The target is the SSCRP protein from Trichoderma: MYTTILFPSTSIIVPKTNTFFNTPVGAYIRPSSTTSSITITATSNYHTKNLCSFSSITVPCAGGASCITHVSVTFDGVRVLDTDVSEGFMDFTLYPDQDLEFPDGVKEINIVLDVSIPSDSNGLVIKDISMKLFEDYN

The starting design is a 77-residue minibinder: SYEEFKKKNGKSGYENFSKERQKLVDKAVKKAIKAIKKGMSPEDIINMLSKYFKSEELFNADAVIYLTGAIEYLRAQ

The two are predicted to dock like this:
């Protein structure tokens, strides 16, 4: 059975040297003057004791020349996804490369996004990130 | 000036907007200039402008990116 976990754009953590604020259409991000790449994070304390596995992550975004270049996902510190993104300037969905199961469930899910924002870009908007898990009840 | 920003940024953003969105964005920039003179932050300006746009089709992420770029350019003048 699939469970959807939402990571609201308002919960995204952006390094403080960057311009970051919430808008009605998502989190607006622009590096301060000279930095062309940043790392941002999102965390959920989704707690389940059911057997589960990572199924997909969907990242809605808009950026033109600015883009998400890499996505990493961990379940209780275990890496379930770690991949480069080729078109991270518009909405994308990623699937796991390997089948990892968590027989006793998971307590903490972390997402790490690497983002490129060229100096001549006006920035990037990231919306609510969603994740699907497969859970086996019983 | 806004006209300078528009020349620099028009081909990759503004020119792809519908004519309706272009008109609304240009009007929004005029309101933003007044707000900049009042000392409002970019975040407060964007959220103020969102209240004038009653359509998510017109006030979308691409519009926010363009408007925020314009606001930051004009504040730096």
């Amino acid at each position: 059975m699939y469970t959807t976990i939402l990571f609201p754009s308002t919960s995204i953590i952006v390094p403080k040297t960057n311009t970051f604020f919430n808008t009605p259409v998502g989190a607006y991000i622009r590096p301060s003057s000279t930095t062309s790449s940043i790392t941002i994070t999102a965390t959920s304390n989704y707690h389940t004791k059911n057997l589960c596995s990572f199924s997909s992550i969907t990242v809605p975004c808009a950026g033109g020349a600015s883009c998400i270049t890499h996505v990493s996902v961990t379940f209780d510190g275990v890496r379930v996804l770690d991949t480069d993104v080729s078109e991270g300037f518009m909405d994308f969905t990623l699937y796991p490369d390997q089948d990892l199961e968590f027989p006793d469930g998971v307590k903490e899910i972390n997402i790490v996004l690497d983002v490129s924002i060229p100096s001549d870009s006006n920035g990037l908007v990231i919306k609510d990130i969603s994740m699907k898990l497969f859970e086996d009840y019983n | 000036s806004y006209e300078e920003f528009k020349k620099k940024n028009g081909k990759s953003g503004y020119e792809n907007f519908s004519k309706e969105r272009q008109k609304l964005v240009d009007k929004a920039v005029k309101k933003a200039i007044k707000a900049i003179k009042k000392g409002m932050s970019p975040e407060d300006i964007i959220n103020m402008l969102s209240k004038y746009f009653k359509s998510e089709e017109l006030f979308n992420a691409d519009a926010v990116i363009y408007l925020t770029g314009a606001i930051e350019y004009l504040r730096a003048q």

The site combines target strand residues, including F21, T23, Y28 and V125, with loop residues such as P24, V25, R30 and N122. Initially, the binder's helix 3 covers F21, T23 and P24, helix 4 stretches from V125 to R30, and helix 1 reaches N122.

All structures and outcomes here are a model's predictions, unverified by measurement. Each candidate mutates the working design, the best binder so far, and its mutations carry forward only where stated.

## Candidate 1

Q: What do N to I at position 47 and A to V at 61 do to binding?

A: They are predicted to impair it severely. Binder N47 only grazes the target, while A61 rests against target V125, where branched valine may be too bulky. The model cannot place this candidate reliably, so the cause is uncertain.

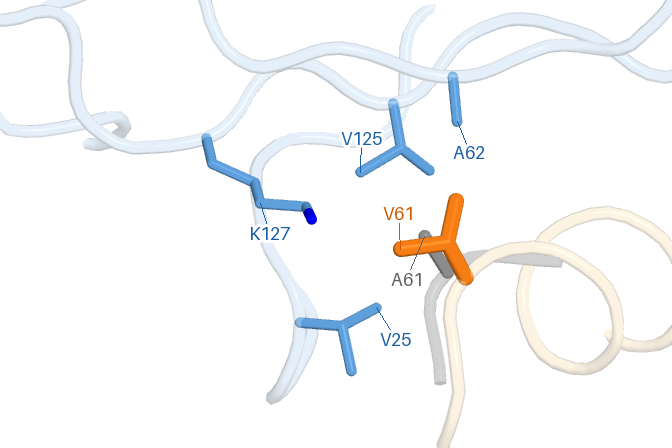
A to V at 61 near target V125, with the old side chain gray, the new orange and target residues blue. These views use one predicted model apiece and draw its polar contacts as dashes; a bond that most other predictions lack is treated as absent in the text.

## Candidate 2

Q: Are T to G at position 68 and E to R at 72 a help, a hindrance or neither?

A: A predicted hindrance. Glycine gives up threonine's packing against target F21 and Y28, and arginine replaces a salt bridge to target R30 with a like charge. Either could contribute.

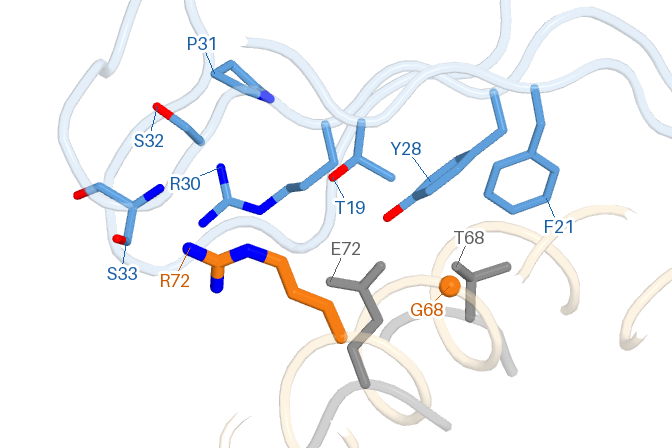
E to R at 72 and T to G at 68, with target F21, Y28 and R30.

## Candidate 3

Q: Do P to A at position 42, S to A at 50, Y to F at 66 and E to R at 72 strengthen the binder's modelled hold?

A: Yes, predicted binding improves, and this becomes the working design. Binder A42 loosens contact with target F21, A50 still meets target P24, and F66 makes no lasting contact. R72 lies against target R30 despite their shared charge. These contacts hardly explain the gain, though alanine's preference for helices may contribute.

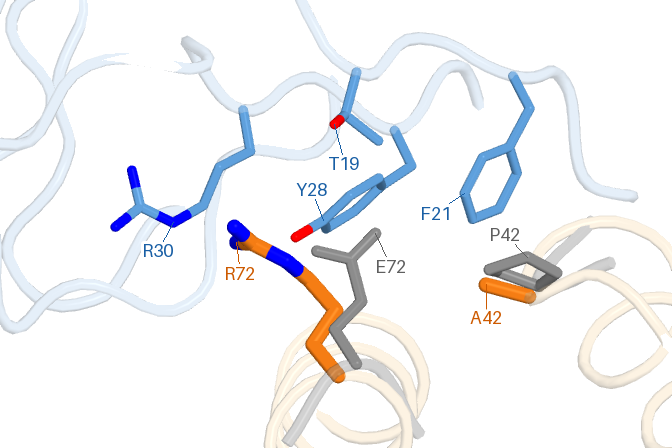
E to R at 72 and P to A at 42, with target F21 and R30.

## Candidate 4

Q: Would F to I at position 5, F to H at 59, D to S at 62 and R to G at 72 raise or lower predicted binding?

A: They are expected to lower it sharply. No dependable complex emerges. Binder F5 and R72 had leaned on target N122 and R30, respectively, so shrinking them may remove support. The other two positions had only marginal contact.

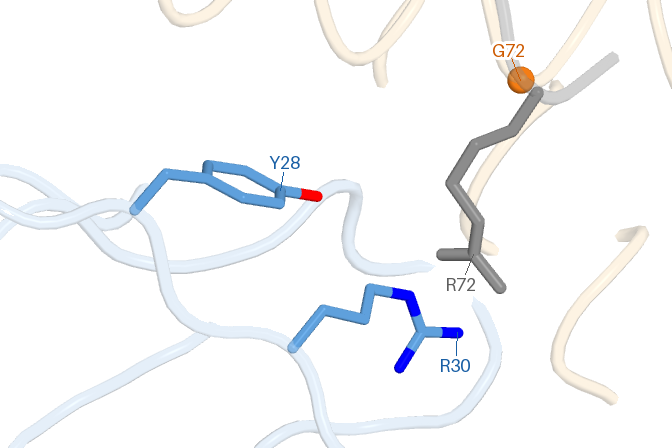
R to G at 72, overlaid on the earlier pose, with target Y28 and R30.

## Candidate 5

Q: How do A to V at position 63 and T to G at 68 affect binding?

A: They enhance predicted binding, and both join the working design. Binder V63 has no steady contact, and G68 merely brushes target Y28. Elsewhere, binder A42, F59 and V64 settle against target F21, V25 and Y28, respectively, while packing on target T23 and P24 by helix 3 is lost. R72 now meets target P31 and hydrogen-bonds to the S119 backbone.

The binder may be reseating itself. Both G68 and R72 appeared in unsuccessful candidate 2, so their value seems to depend on their surroundings.

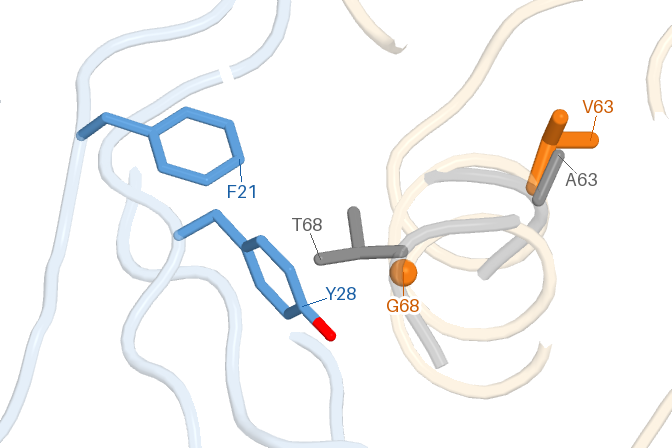
T to G at 68 and A to V at 63, with target F21 and Y28.

## Candidate 6

Q: What is your verdict on A to F at position 50, V to E at 64, I to D at 65 and G to R at 68?

A: A major predicted hindrance, with no trustworthy placement. Binder V64 and I65 had covered a largely hydrophobic patch around target V125, where burying acids is probably costly. Extra bulk at 50 and 68 may add crowding.

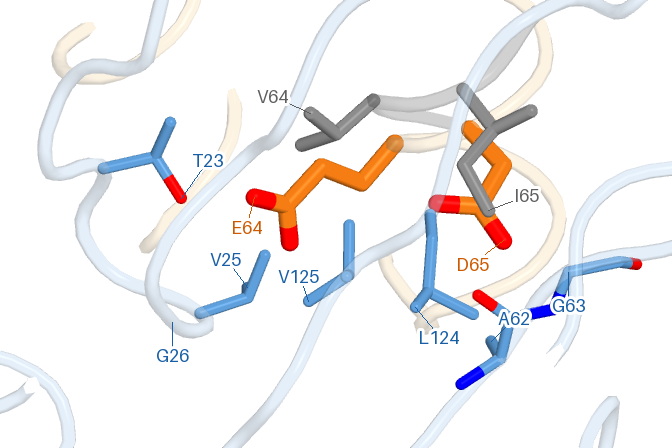
I to D at 65 and V to E at 64, overlaid on the earlier pose, with target V25 and V125.

## Candidate 7

Q: Do N to D at position 9, E to A at 43, F to N at 59 and R to M at 72 tighten computed binding?

A: No, predicted binding is much weaker. Binder D9 and A43 keep their contacts with target N122 and F21. However, N59 loses the ring's packing against target P24 and V25, and methionine cannot supply arginine's hydrogen bond to target S119. Those losses are the likelier causes.

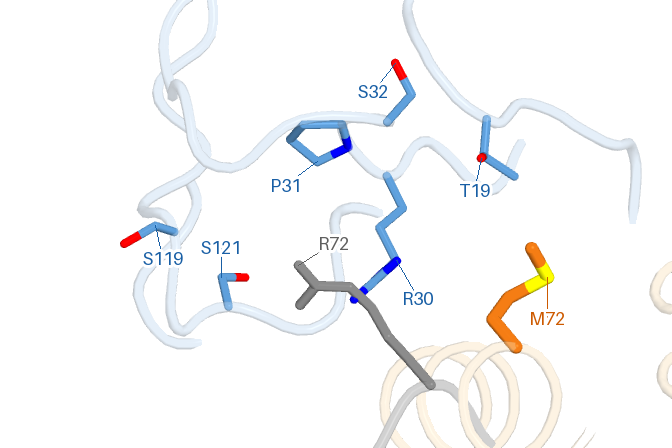
R to M at 72, with target R30, P31 and S119.

## Candidate 8

Q: Would N to S at position 60 and I to Y at 65 be expected to move binding up or down?

A: Far down, the model predicts. Binder position 60 skims target V25 either way. Tyrosine trades target A62 for G63 and G123, while binder F5, F59 and V64 each lose a contact, suggesting that the ring displaces its neighbors.

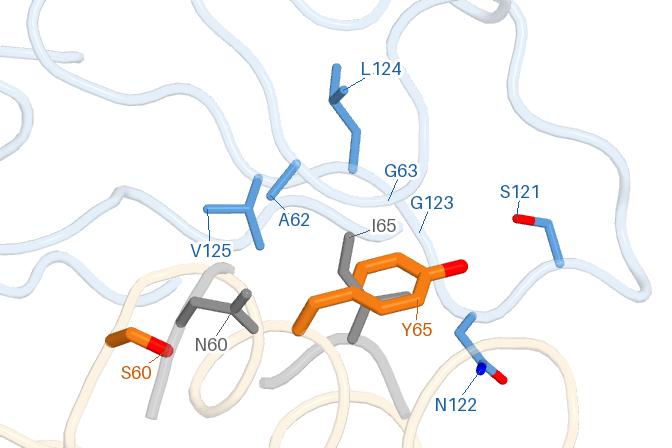
I to Y at 65 and N to S at 60, with target A62, N122 and V125.

## Candidate 9

Q: What happens with F to M at position 5, N to H at 47, N to K at 60 and I to P at 65?

A: Predicted binding suffers badly, and the binder's position becomes uncertain. Proline is a plausible culprit: it can disrupt helix 4 just where isoleucine met target A62, N122 and V125. The other mutations may share the blame.

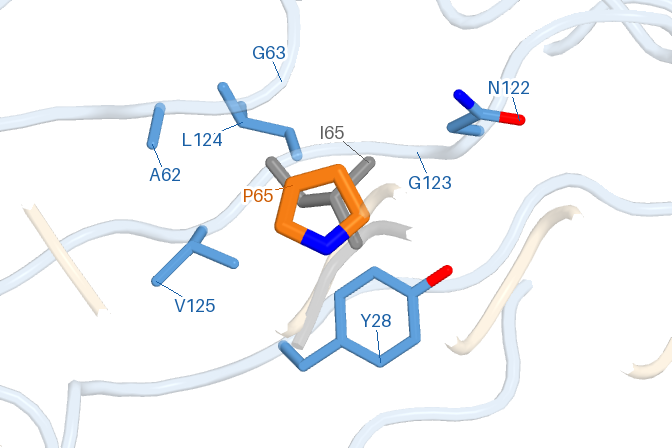
I to P at 65, with target A62, N122 and V125.

## Candidate 10

Q: Do N to Y at position 9, A to G at 42, E to R at 43 and F to W at 59 help or hinder?

A: They are expected to hinder greatly. Binder Y9 swaps a hydrogen bond to target N122 for packing, G42 and R43 scarcely reach target F21, and W59 keeps target P24 but loses V25. New contacts elsewhere, including a backbone hydrogen bond from binder G69 to target Y28, apparently cannot compensate.

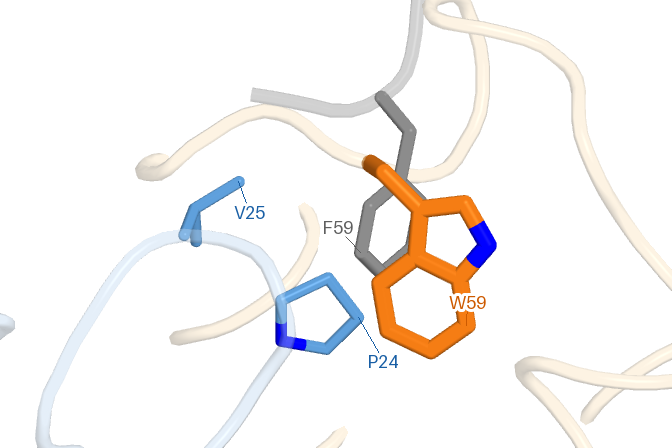
F to W at 59, with target P24 and V25.

## Candidate 11

Q: Do A to S at position 42, N to Q at 47, K to E at 54 and R to E at 72 strengthen modelled binding?

A: No, it is predicted to weaken greatly. Binder S42 still meets target F21, Q47 gains a hydrogen bond to the target N22 backbone, and E54 stays clear. E72 restores the salt bridge to target R30 but abandons P31 and S119. Attractive new pairings need not improve the whole interface.

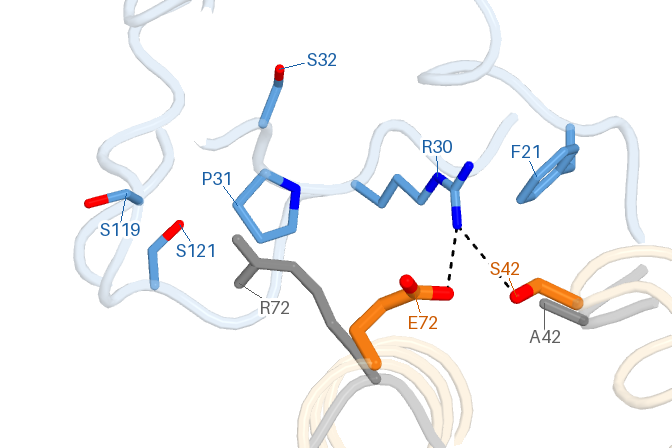
R to E at 72 and A to S at 42, with target F21, R30 and S119.

## Candidate 12

Q: Would F to L at position 5, E to M at 43, F to Y at 59 and I to M at 65 raise or lower computed binding?

A: They are predicted to lower it a great deal, and the model finds no convincing arrangement. Several swaps are chemically mild, but all four alter residues touching the target. Shape may matter as much as hydrophobicity around target V25, N122 and V125.

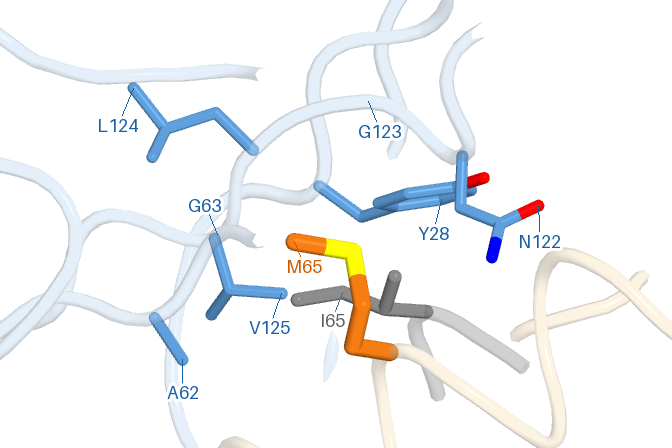
I to M at 65, with target A62, N122 and V125.

## Candidate 13

Q: What do A to R at position 42 and R to Y at 72 do to binding?

A: They strongly impair it in the model. Binder R42 still touches target F21, while Y72 lies against target R30 instead of engaging P31 and S119. Helix 3 regains target T23 and P24, perhaps signaling a return toward the earlier seating.

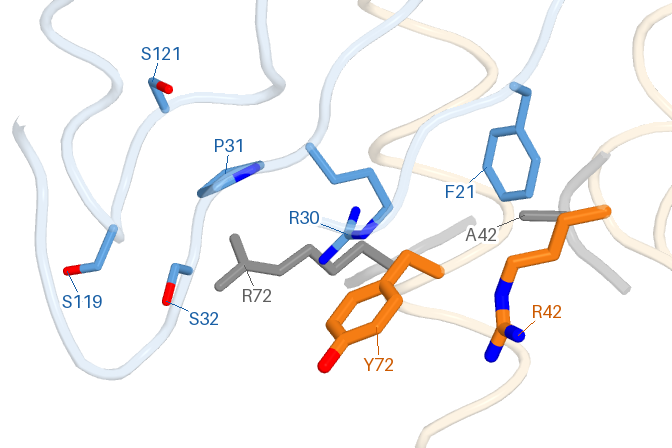
R to Y at 72 and A to R at 42, with target F21, R30 and S119.

## Candidate 14

Q: How would you judge E to F at position 43, V to T at 64, I to L at 65 and R to N at 72?

A: As a large predicted hindrance. Binder F43 keeps target F21, but T64 loses target Y28 and L65 slips off target A62 and V125. N72 hydrogen-bonds to target Y28 and R30 in place of S119. The altered fit of helix 4 may outweigh those bonds.

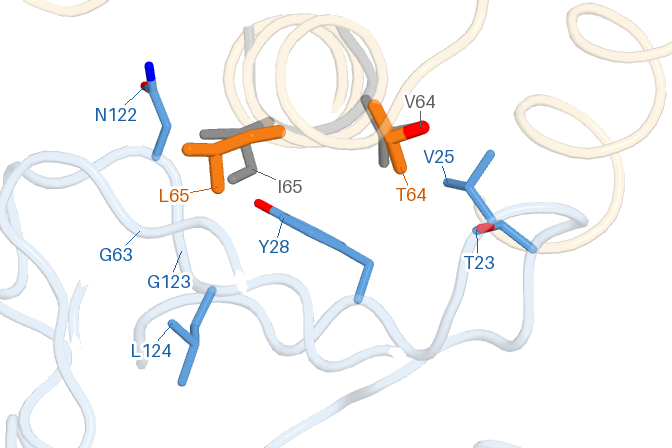
I to L at 65 and V to T at 64, with target V25, Y28 and N122.

## Candidate 15

Q: Do A to M at position 61 and R to Q at 72 improve the predicted hold?

A: No, the modelled hold is far weaker. Methionine reaches beyond target V125 to V25, C61, A62 and K127, while glutamine keeps target P31 but loses the S119 bond. That loss, or crowding at binder position 61, could be responsible.

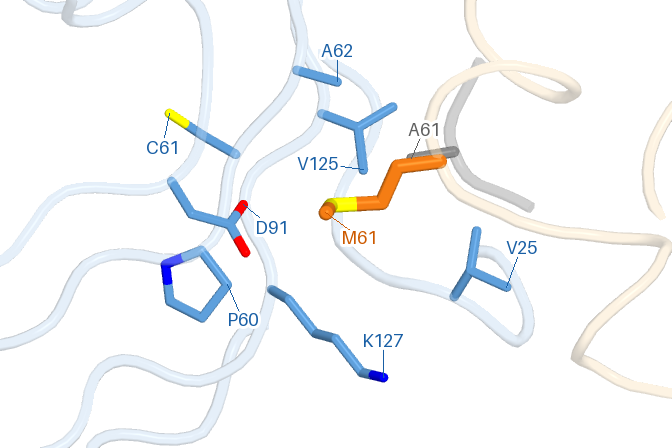
A to M at 61, with target V25, A62, V125 and K127.

## Candidate 16

Q: Would E to V at position 43, I to K at 46, G to Q at 69 and R to G at 72 be expected to increase or decrease binding?

A: A steep decrease is predicted, without a reliable complex. Lysine puts charge where isoleucine covered target F21, glutamine adds bulk near target Y28, and glycine removes the reach to target S119. Any might contribute.

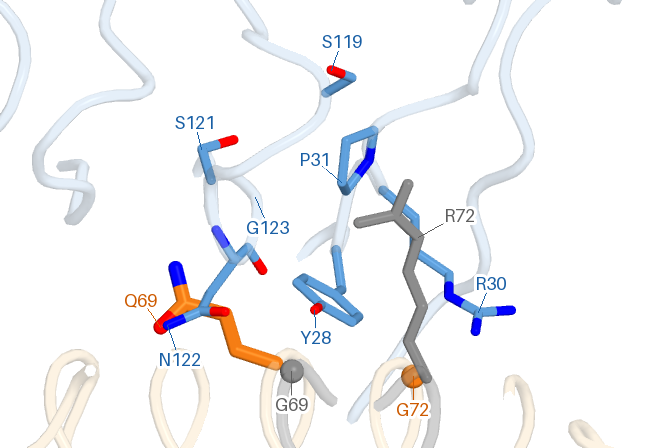
R to G at 72 and G to Q at 69, overlaid on the earlier pose, with target Y28 and S119.

## Candidate 17

Q: What effect do I to A at position 46 and G to Q at 68 have?

A: They greatly impair predicted binding. Alanine still touches target F21, though with less hydrophobic surface to offer. Glutamine gains contact with target F21 and Y28, but may keep helix 4 from approaching closely.

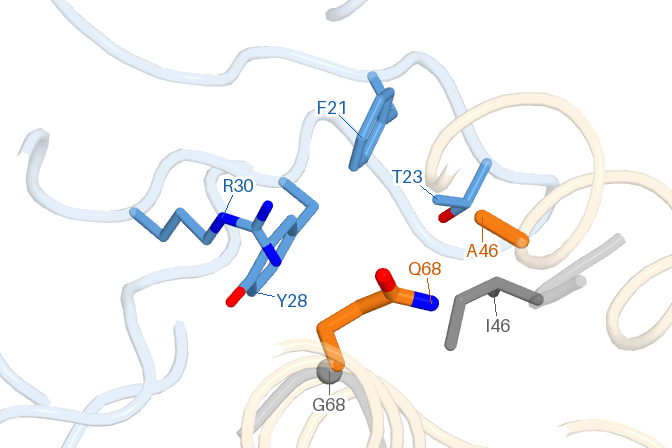
G to Q at 68 and I to A at 46, with target F21 and Y28.

## Candidate 18

Q: Are N to Q at position 47, I to A at 65, G to V at 68 and R to E at 72 helpful or harmful?

A: Very harmful, by prediction, and the binding arrangement is unresolved. Alanine may leave a gap over target V125, valine may crowd target Y28, and glutamate cannot donate arginine's bond to target S119.

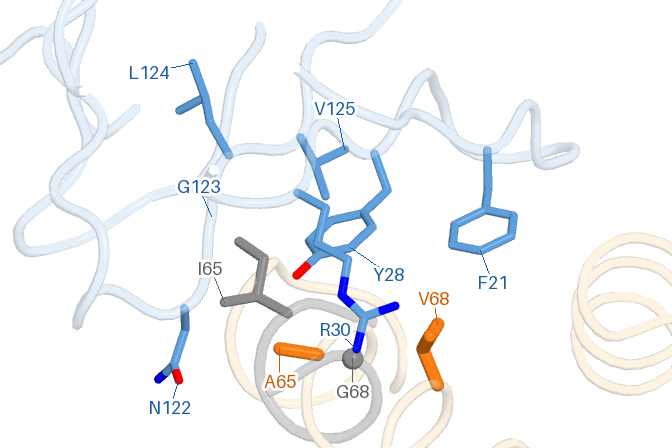
I to A at 65 and G to V at 68, with target Y28, N122 and V125.

## The final design

Candidate 5 is the best overall, with a confidently modelled interface and far better predicted binding than the start. It carries A42, A50, V63, F66, G68 and R72.

Its sequence is: SYEEFKKKNGKSGYENFSKERQKLVDKAVKKAIKAIKKGMSAEDIINMLAKYFKSEELFNADVVIFLGGAIRYLRAQ

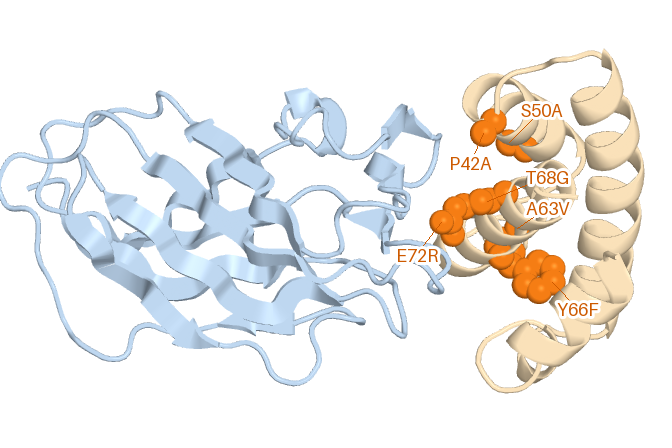
The final complex, with the target pale blue, the binder pale orange and side chains that differ from the start as orange spheres.

## What this target wants

The predictions favor closely fitted, mostly hydrophobic contacts. Binder A61, V64 and I65 cover target V125 and its surroundings, and F59 supplies a ring against target P24 and V25. Binder A42, E43 and I46 surround target F21, while F5 and hydrogen-bonding N9 hold target N122. In this setting, the model prefers glycine at binder position 68 and arginine at 72, whose long side chain reaches target P31 and the S119 backbone.

The predictions argue against acids at binder positions 64 and 65, reshaping I65, enlarging A61 or G68, and trading R72 for a salt bridge. Because every candidate combines mutations, these preferences remain inferences about individual positions.